Designing a nanobody against a DUF2630 protein

A tyrosine, the only aromatic ring at the site apart from a histidine, sits on one of the helices of our target, a DUF2630 domain-containing protein from Ancylobacter. Around it lie small alanines and threonines, an isoleucine, and charged side chains of both signs.

The target sequence is: MPKDRTMTDNPNLTDLLSELEAALEDHSYALHTARRPSLTLEDRLAIVRASRETWQRLVVARRALDEAVGVVC

The starting nanobody is: DVQLQASGGGSVQAGGSLRLSCVASQNISDFSILGWYRQVPGSQRERVALIIGSIPHYAGSVEGRFTISRDNAKNSIYLQMNNLKPEDSAVYYCRAPNFNRYWGQGTQVTVSS

Modelled complex:
């Protein structure tokens, strides 16, 4: 069979899991930073934008993993 | 698409300093979050520092020694690394992590005892 790799040796799956974990960690950082007691308005706005962006990254990472393992919406 | 180009790596003895730079192909003021990452061969990339707006965050292993900053006028972010240790040896990457598509081009840092 002319395939580059088998499902059991697929480095894409490891990379996808690593990306999902990284997205989750960055999202958690944004949320944690939002709880700081002395944020300027500018910092609060930046944190809200960052948390929206990390959420979008998390959604994309979750979908990519689902597609790789055959769970397609 | 954004290209992030890291530079400033090199060899230095323990206790020394290096300043890494990362230049973006488009205006970095568009990115709410920017970061530095590093990778030792055979390991996953680890986050070293992030900057969210003006607020920096650091891995515990580099807290107090490294400083992340951004300069929107030069379209750049920086990592000032002081009191370097052999454990800091790695390829360093910069990234706008919420844009999924890019690791910055890596730069090698080698710290000898």

Numbering runs sequentially along each chain, with no antibody scheme. All structures and binding effects here come from computation rather than measurement. Each step alters the best design so far and is compared with it. Replaced residues are always the binder's, and what they touch is the target's.

We begin with tyrosine in place of Ser32, phenylalanine in place of Ile52 and arginine in place of Gly53. In CDR1, Ser32 rests against Arg49 and Ala50; in CDR2, Ile52 meets Ile47, and Gly53 grazes Asp43 and Ala46. The variant is predicted to bind more weakly, and has no reliable pose. All the side chains grow, so crowding is plausible.

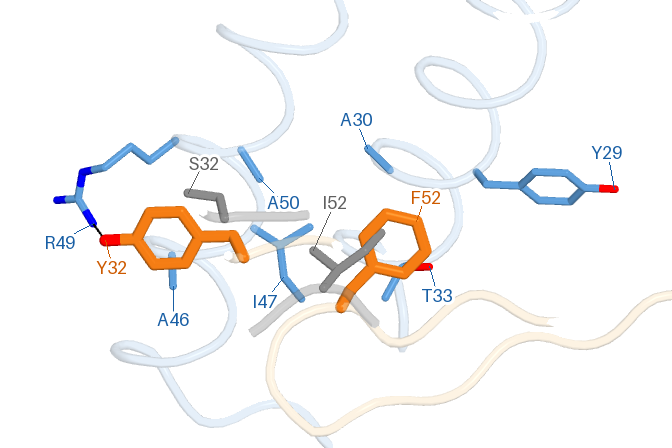
Phenylalanine at 52 and tyrosine at 32 near target Ile47, Arg49 and Ala50, with old side chains gray, new ones orange and target residues blue. The close-ups each come from a single predicted structure, whose polar contacts are dashed; the text counts only contacts that most of the models share.

Next come leucine in place of Ile52, phenylalanine in place of His57 and glutamine in place of Asn100. His57, in CDR2, lies against Tyr29 and hydrogen-bonds to Thr33, while Asn100, in CDR3, has no lasting partner. This is predicted to weaken binding greatly. The complex is uncertain, but phenylalanine cannot supply histidine's hydrogen bond, which may contribute.

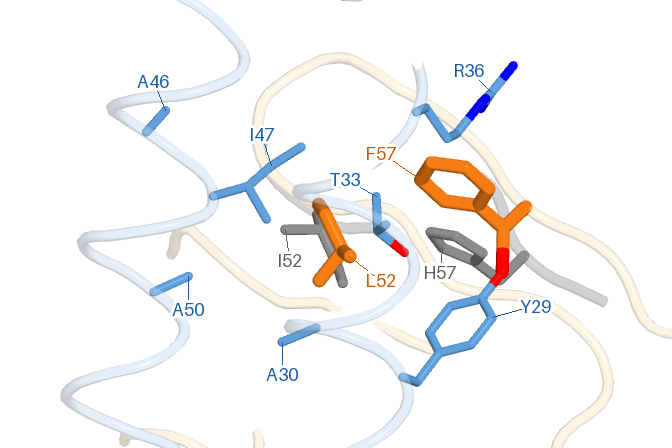
Leucine at 52 and phenylalanine at 57 near target Tyr29, Thr33 and Ile47.

The third step puts tyrosine in place of Gly53 and glycine in place of Ser54, whose backbone and hydroxyl both hydrogen-bond to Asp43. Binding is predicted to be far worse, with no dependable placement. Removing the hydroxyl and adding a bulky neighbour could each disturb this loop.

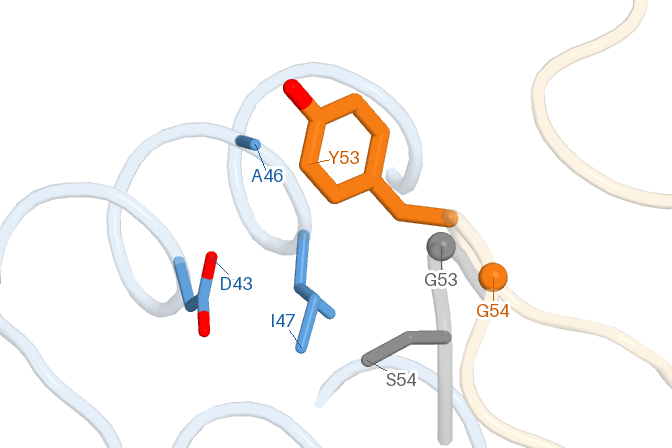
Tyrosine at 53 and glycine at 54 near target Asp43, Ala46 and Ile47.

Now take arginine in place of Ser32, proline in place of Gly53 and histidine in place of Ser54, all small residues facing the helix from Asp43 to Ala50. The combination is predicted to be very damaging. No clear pose emerges; arginine might repel the target's Arg49, and proline restricts a backbone that glycine leaves flexible.

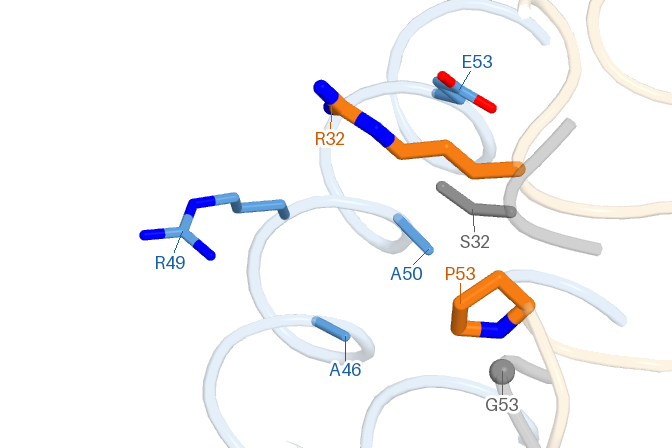
Arginine at 32 and proline at 53 near target Ala46, Arg49 and Ala50.

Step five uses leucine in place of Ile33, threonine in place of Ile52 and lysine in place of Arg95. Ile33, in CDR1, covers Ala50; Arg95, in CDR3, forms a salt bridge with Glu19 but also lies near the positive Arg57. These replacements are expected to hurt. The docking is unresolved, though threonine plausibly offers Ile47 too little nonpolar surface.

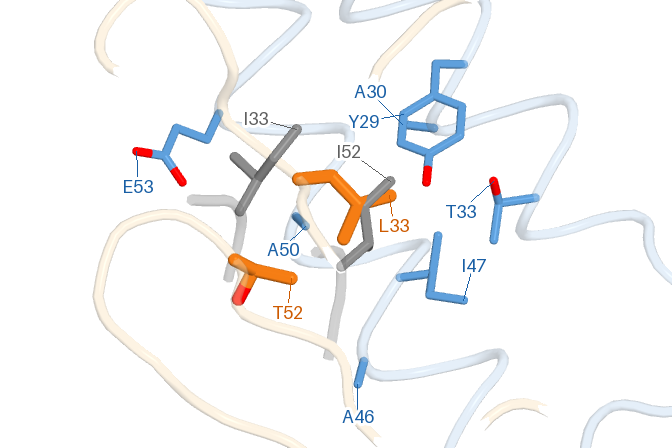
Leucine at 33 and threonine at 52 near target Ile47 and Ala50.

Consider arginine in place of Ser32, beside Arg49, with leucine in place of His57, the partner of Tyr29 and Thr33. The pair is predicted to bind much more weakly and finds no convincing position. Charge repulsion and a lost hydrogen bond are both candidate causes.

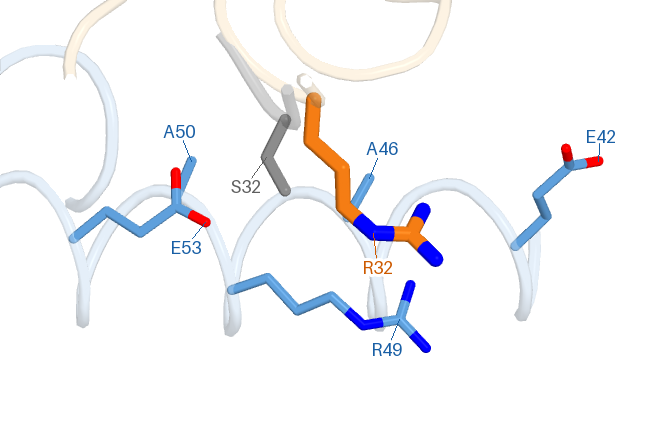
Arginine at 32, laid onto the earlier design's pose, near target Arg49 and Glu53.

Step seven combines tyrosine in place of Ser32, glutamine in place of Arg95 and glutamine in place of Asn98, a CDR3 residue touching the target's Glu53 and Thr54. The result is predicted to bind worse. Without a trustworthy pose, we can only suspect that tyrosine is again too large.

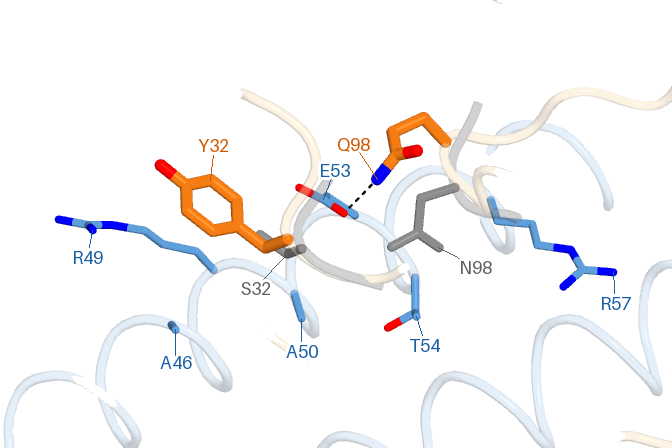
Tyrosine at 32 and glutamine at 98 near target Arg49, Ala50, Glu53 and Thr54.

We turn to proline in place of Arg95, the partner of Glu19, and isoleucine in place of the unengaged Asn100. Together they are predicted to be tolerated, without gain, and are not kept. Proline makes no steady contact, isoleucine lies against Glu19, and the binder's His57 leaves Tyr29. The salt bridge seems dispensable here, perhaps because repulsion from Arg57 disappears with it.

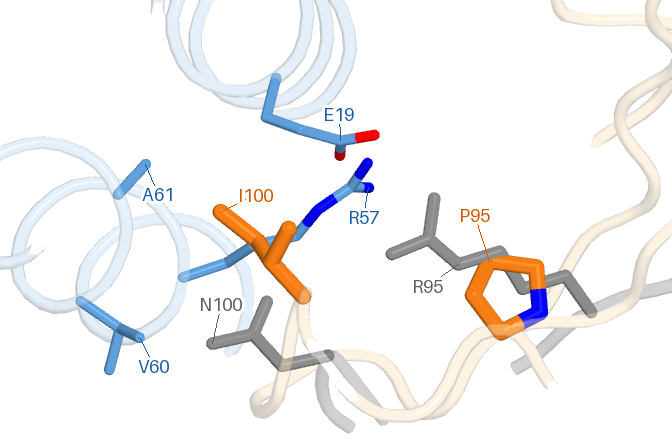
Proline at 95 and isoleucine at 100 near target Glu19 and Arg57.

Step nine brings proline in place of Ile33, valine in place of Ile55 and threonine in place of Asn98. Ile55, in CDR2, nestles among Thr33, Arg36 and Asp43. Predicted binding is essentially unchanged, so the starting design stays. Proline reaches the target's Ala50 and Thr54, valine loses Asp43, and threonine only brushes Glu53. Small gains and losses may cancel.

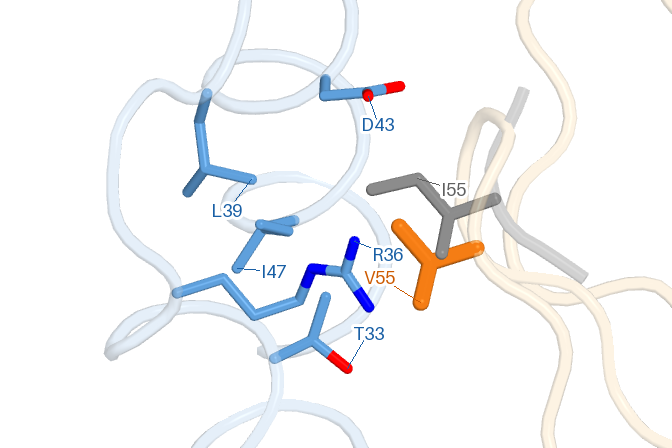
Valine at 55 near target Thr33, Arg36 and Asp43.

Next are tyrosine in place of Ser32, valine in place of Gly53 and tyrosine in place of Ser54, facing Arg49, Ala46 and Asp43 respectively. This is predicted to weaken binding, and the arrangement is uncertain. Added bulk may hold the loops away from the helix.

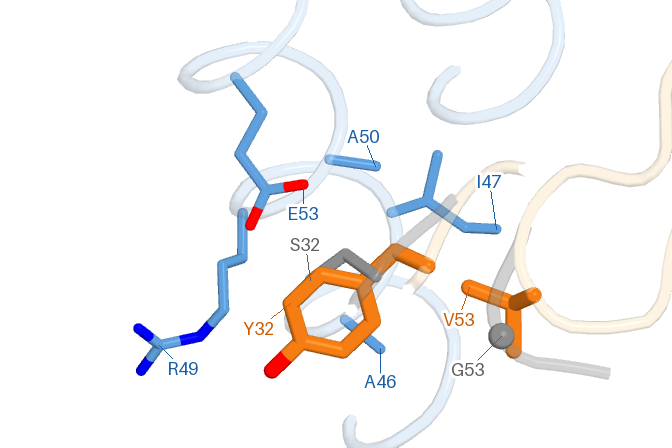
Tyrosine at 32 and valine at 53 near target Ala46, Arg49 and Ala50.

Step eleven pairs leucine in place of Ile33, over Ala50, with tyrosine in place of Gly53, near Ala46. The pair is expected to hurt, and no firm pose results. Every variant lacking Gly53 has fared poorly, suggesting little room there, although it is never replaced alone.

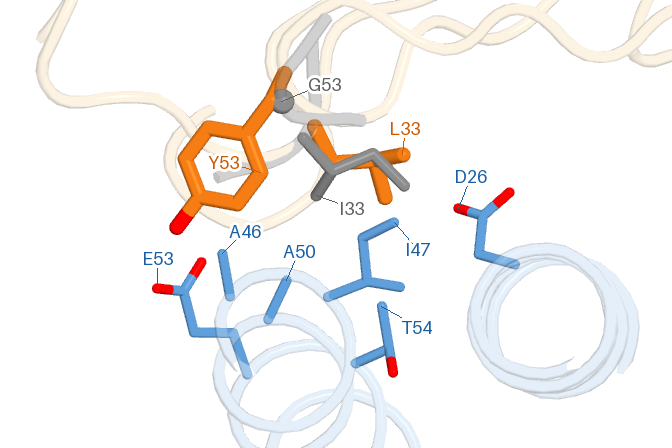
Leucine at 33 and tyrosine at 53 near target Ala46 and Ala50.

Now we have asparagine in place of Ser32, against Arg49 and Ala50, and alanine in place of Asn98, against Glu53 and Thr54. The variant is predicted to bind about as well and is set aside. Asparagine retains serine's contacts and adds hydrogen bonds to Glu53, which alanine still touches. Position 32 apparently accommodates a compact, neutral polar group.

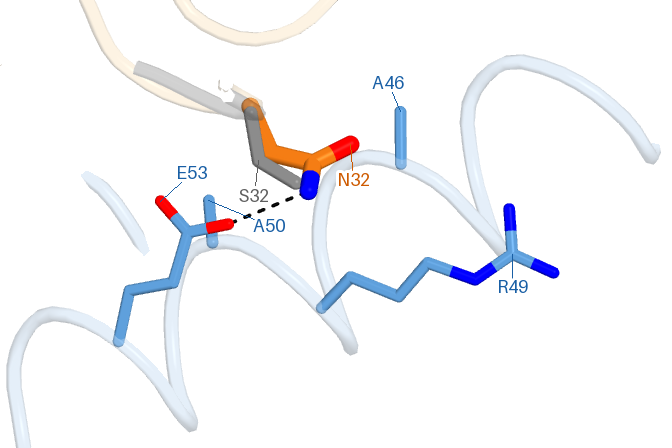
Asparagine at 32 near target Arg49, Ala50 and Glu53.

Step thirteen places alanine in place of Ile52, isoleucine in place of Ser54 and phenylalanine in place of Tyr58, a CDR2 residue without stable contacts. Binding is predicted to be much weaker. The complex is poorly defined, but shrinking the partner of Ile47 and removing the hydroxyl beside Asp43 could both be costly.

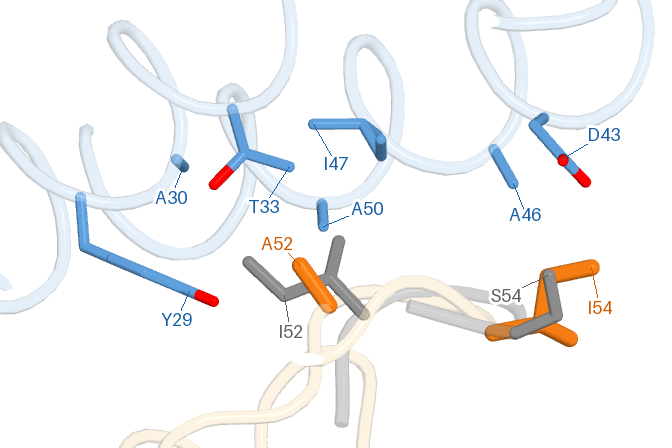
Alanine at 52 and isoleucine at 54 near target Asp43 and Ile47.

Then comes methionine in place of Leu50, a CDR2 residue that skims Asp26, with valine in place of Ile55, beside Thr33 and Arg36. This is predicted to be damaging, with no assured pose. Valine was tolerated earlier in different company, so suspicion leans toward methionine, without proof.

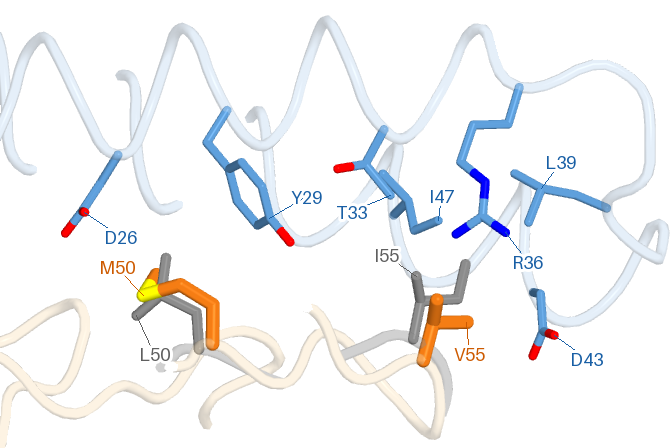
Valine at 55 and methionine at 50 near target Asp26, Tyr29, Thr33 and Arg36.

Step fifteen tries lysine in place of Ser32, next to Arg49, and proline in place of Ile55, next to Arg36. The design is predicted to bind far worse and cannot be placed reliably. Lysine, like arginine, brings positive charge near Arg49, while proline may distort CDR2.

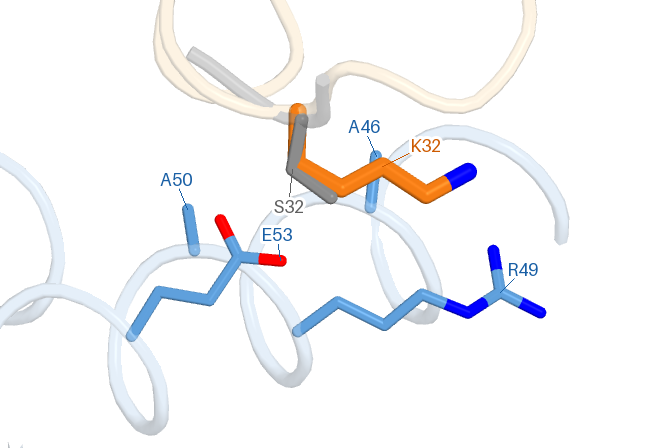
Lysine at 32, laid onto the earlier design's pose, near target Arg49 and Glu53.

Consider threonine in place of Ser54, which hydrogen-bonds to Asp43, and glycine in place of Asn98, which touches Glu53 and the target's Thr54. The pair is predicted to strengthen binding, and becomes the best design so far. Both new residues make only light contact. Elsewhere, the binder's Ile33 backbone hydrogen-bonds to Glu53 and its Pro97 meets Asp26, although its Arg101 nears the like-charged Arg57. The loops may settle differently; the local contacts do not explain the gain.

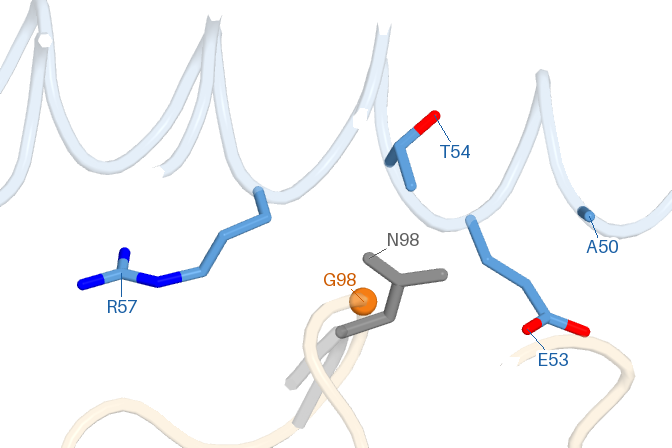
Glycine at 98 near target Glu53, Thr54 and Arg57.

On this background, CDR3 receives alanine in place of Pro97, asparagine in place of Gly98 and threonine in place of Phe99. Pro97 rests on Asp26, Gly98 grazes the helix around Glu53, and Phe99 lies on Glu53. The variant is predicted to bind much more tightly and is kept. Threonine contacts Glu53 and Gln56, while alanine and asparagine touch only lightly. In CDR1, backbone hydrogen bonds to Glu53 give way to new ones from the binder's Ser29 and Asp30 to Arg49, and Ile33 reaches Asp26. A less bulky, less rigid CDR3 may let CDR1 seat better, though no single replacement can be credited.

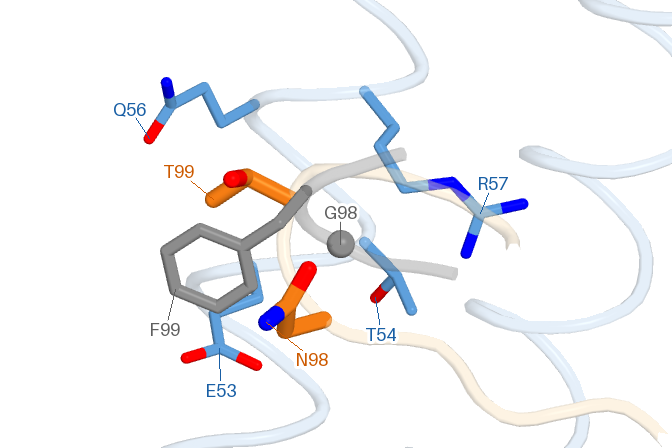
Threonine at 99 and asparagine at 98 near target Glu53, Gln56 and Arg57.

This is the best design overall: DVQLQASGGGSVQAGGSLRLSCVASQNISDFSILGWYRQVPGSQRERVALIIGTIPHYAGSVEGRFTISRDNAKNSIYLQMNNLKPEDSAVYYCRAANTNRYWGQGTQVTVSS

It carries threonine at 54, alanine at 97 and threonine at 99, with the original Asn98 restored. It is predicted to bind far better than the start, with a confidently modelled interface.

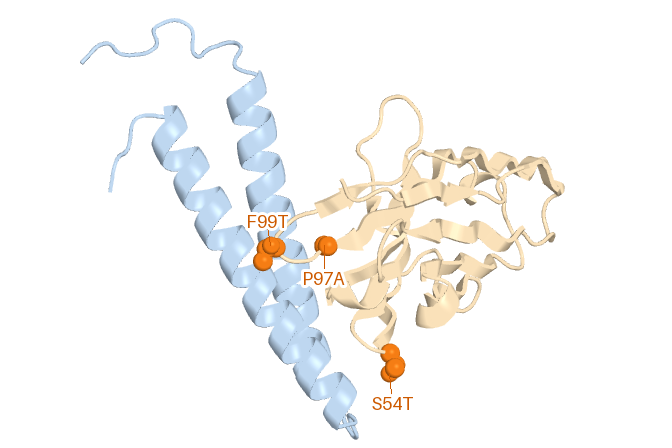
The final complex, with the target pale blue, the binder pale orange and side chains that differ from the start as orange spheres.

What does this target want? The predictions favor surrounding its Tyr29 with the binder's Arg47, Leu50, Ile52 and His57, the histidine also hydrogen-bonding to the target's Thr33. They favor isoleucine at binder position 52 against the target's Ile47, a branched nonpolar residue at 55 beside Arg36, glycine at 53, and a small hydroxyl at 54, where threonine hydrogen-bonds to Asp43 in the final model. CDR1 suits a compact polar residue at 32 and a nonpolar one at 33 over Ala50, with backbone available to Arg49. In CDR3, they favor alanine at 97 together with threonine at 99, while the binder's Arg95 and Arg101 pair with the target's Asp26 and Glu19. They argue against aromatic or positive side chains at 32, any side chain at 53, and losing the hydrogen-bonding groups at 54 and 57, although these warnings all rest on combined replacements.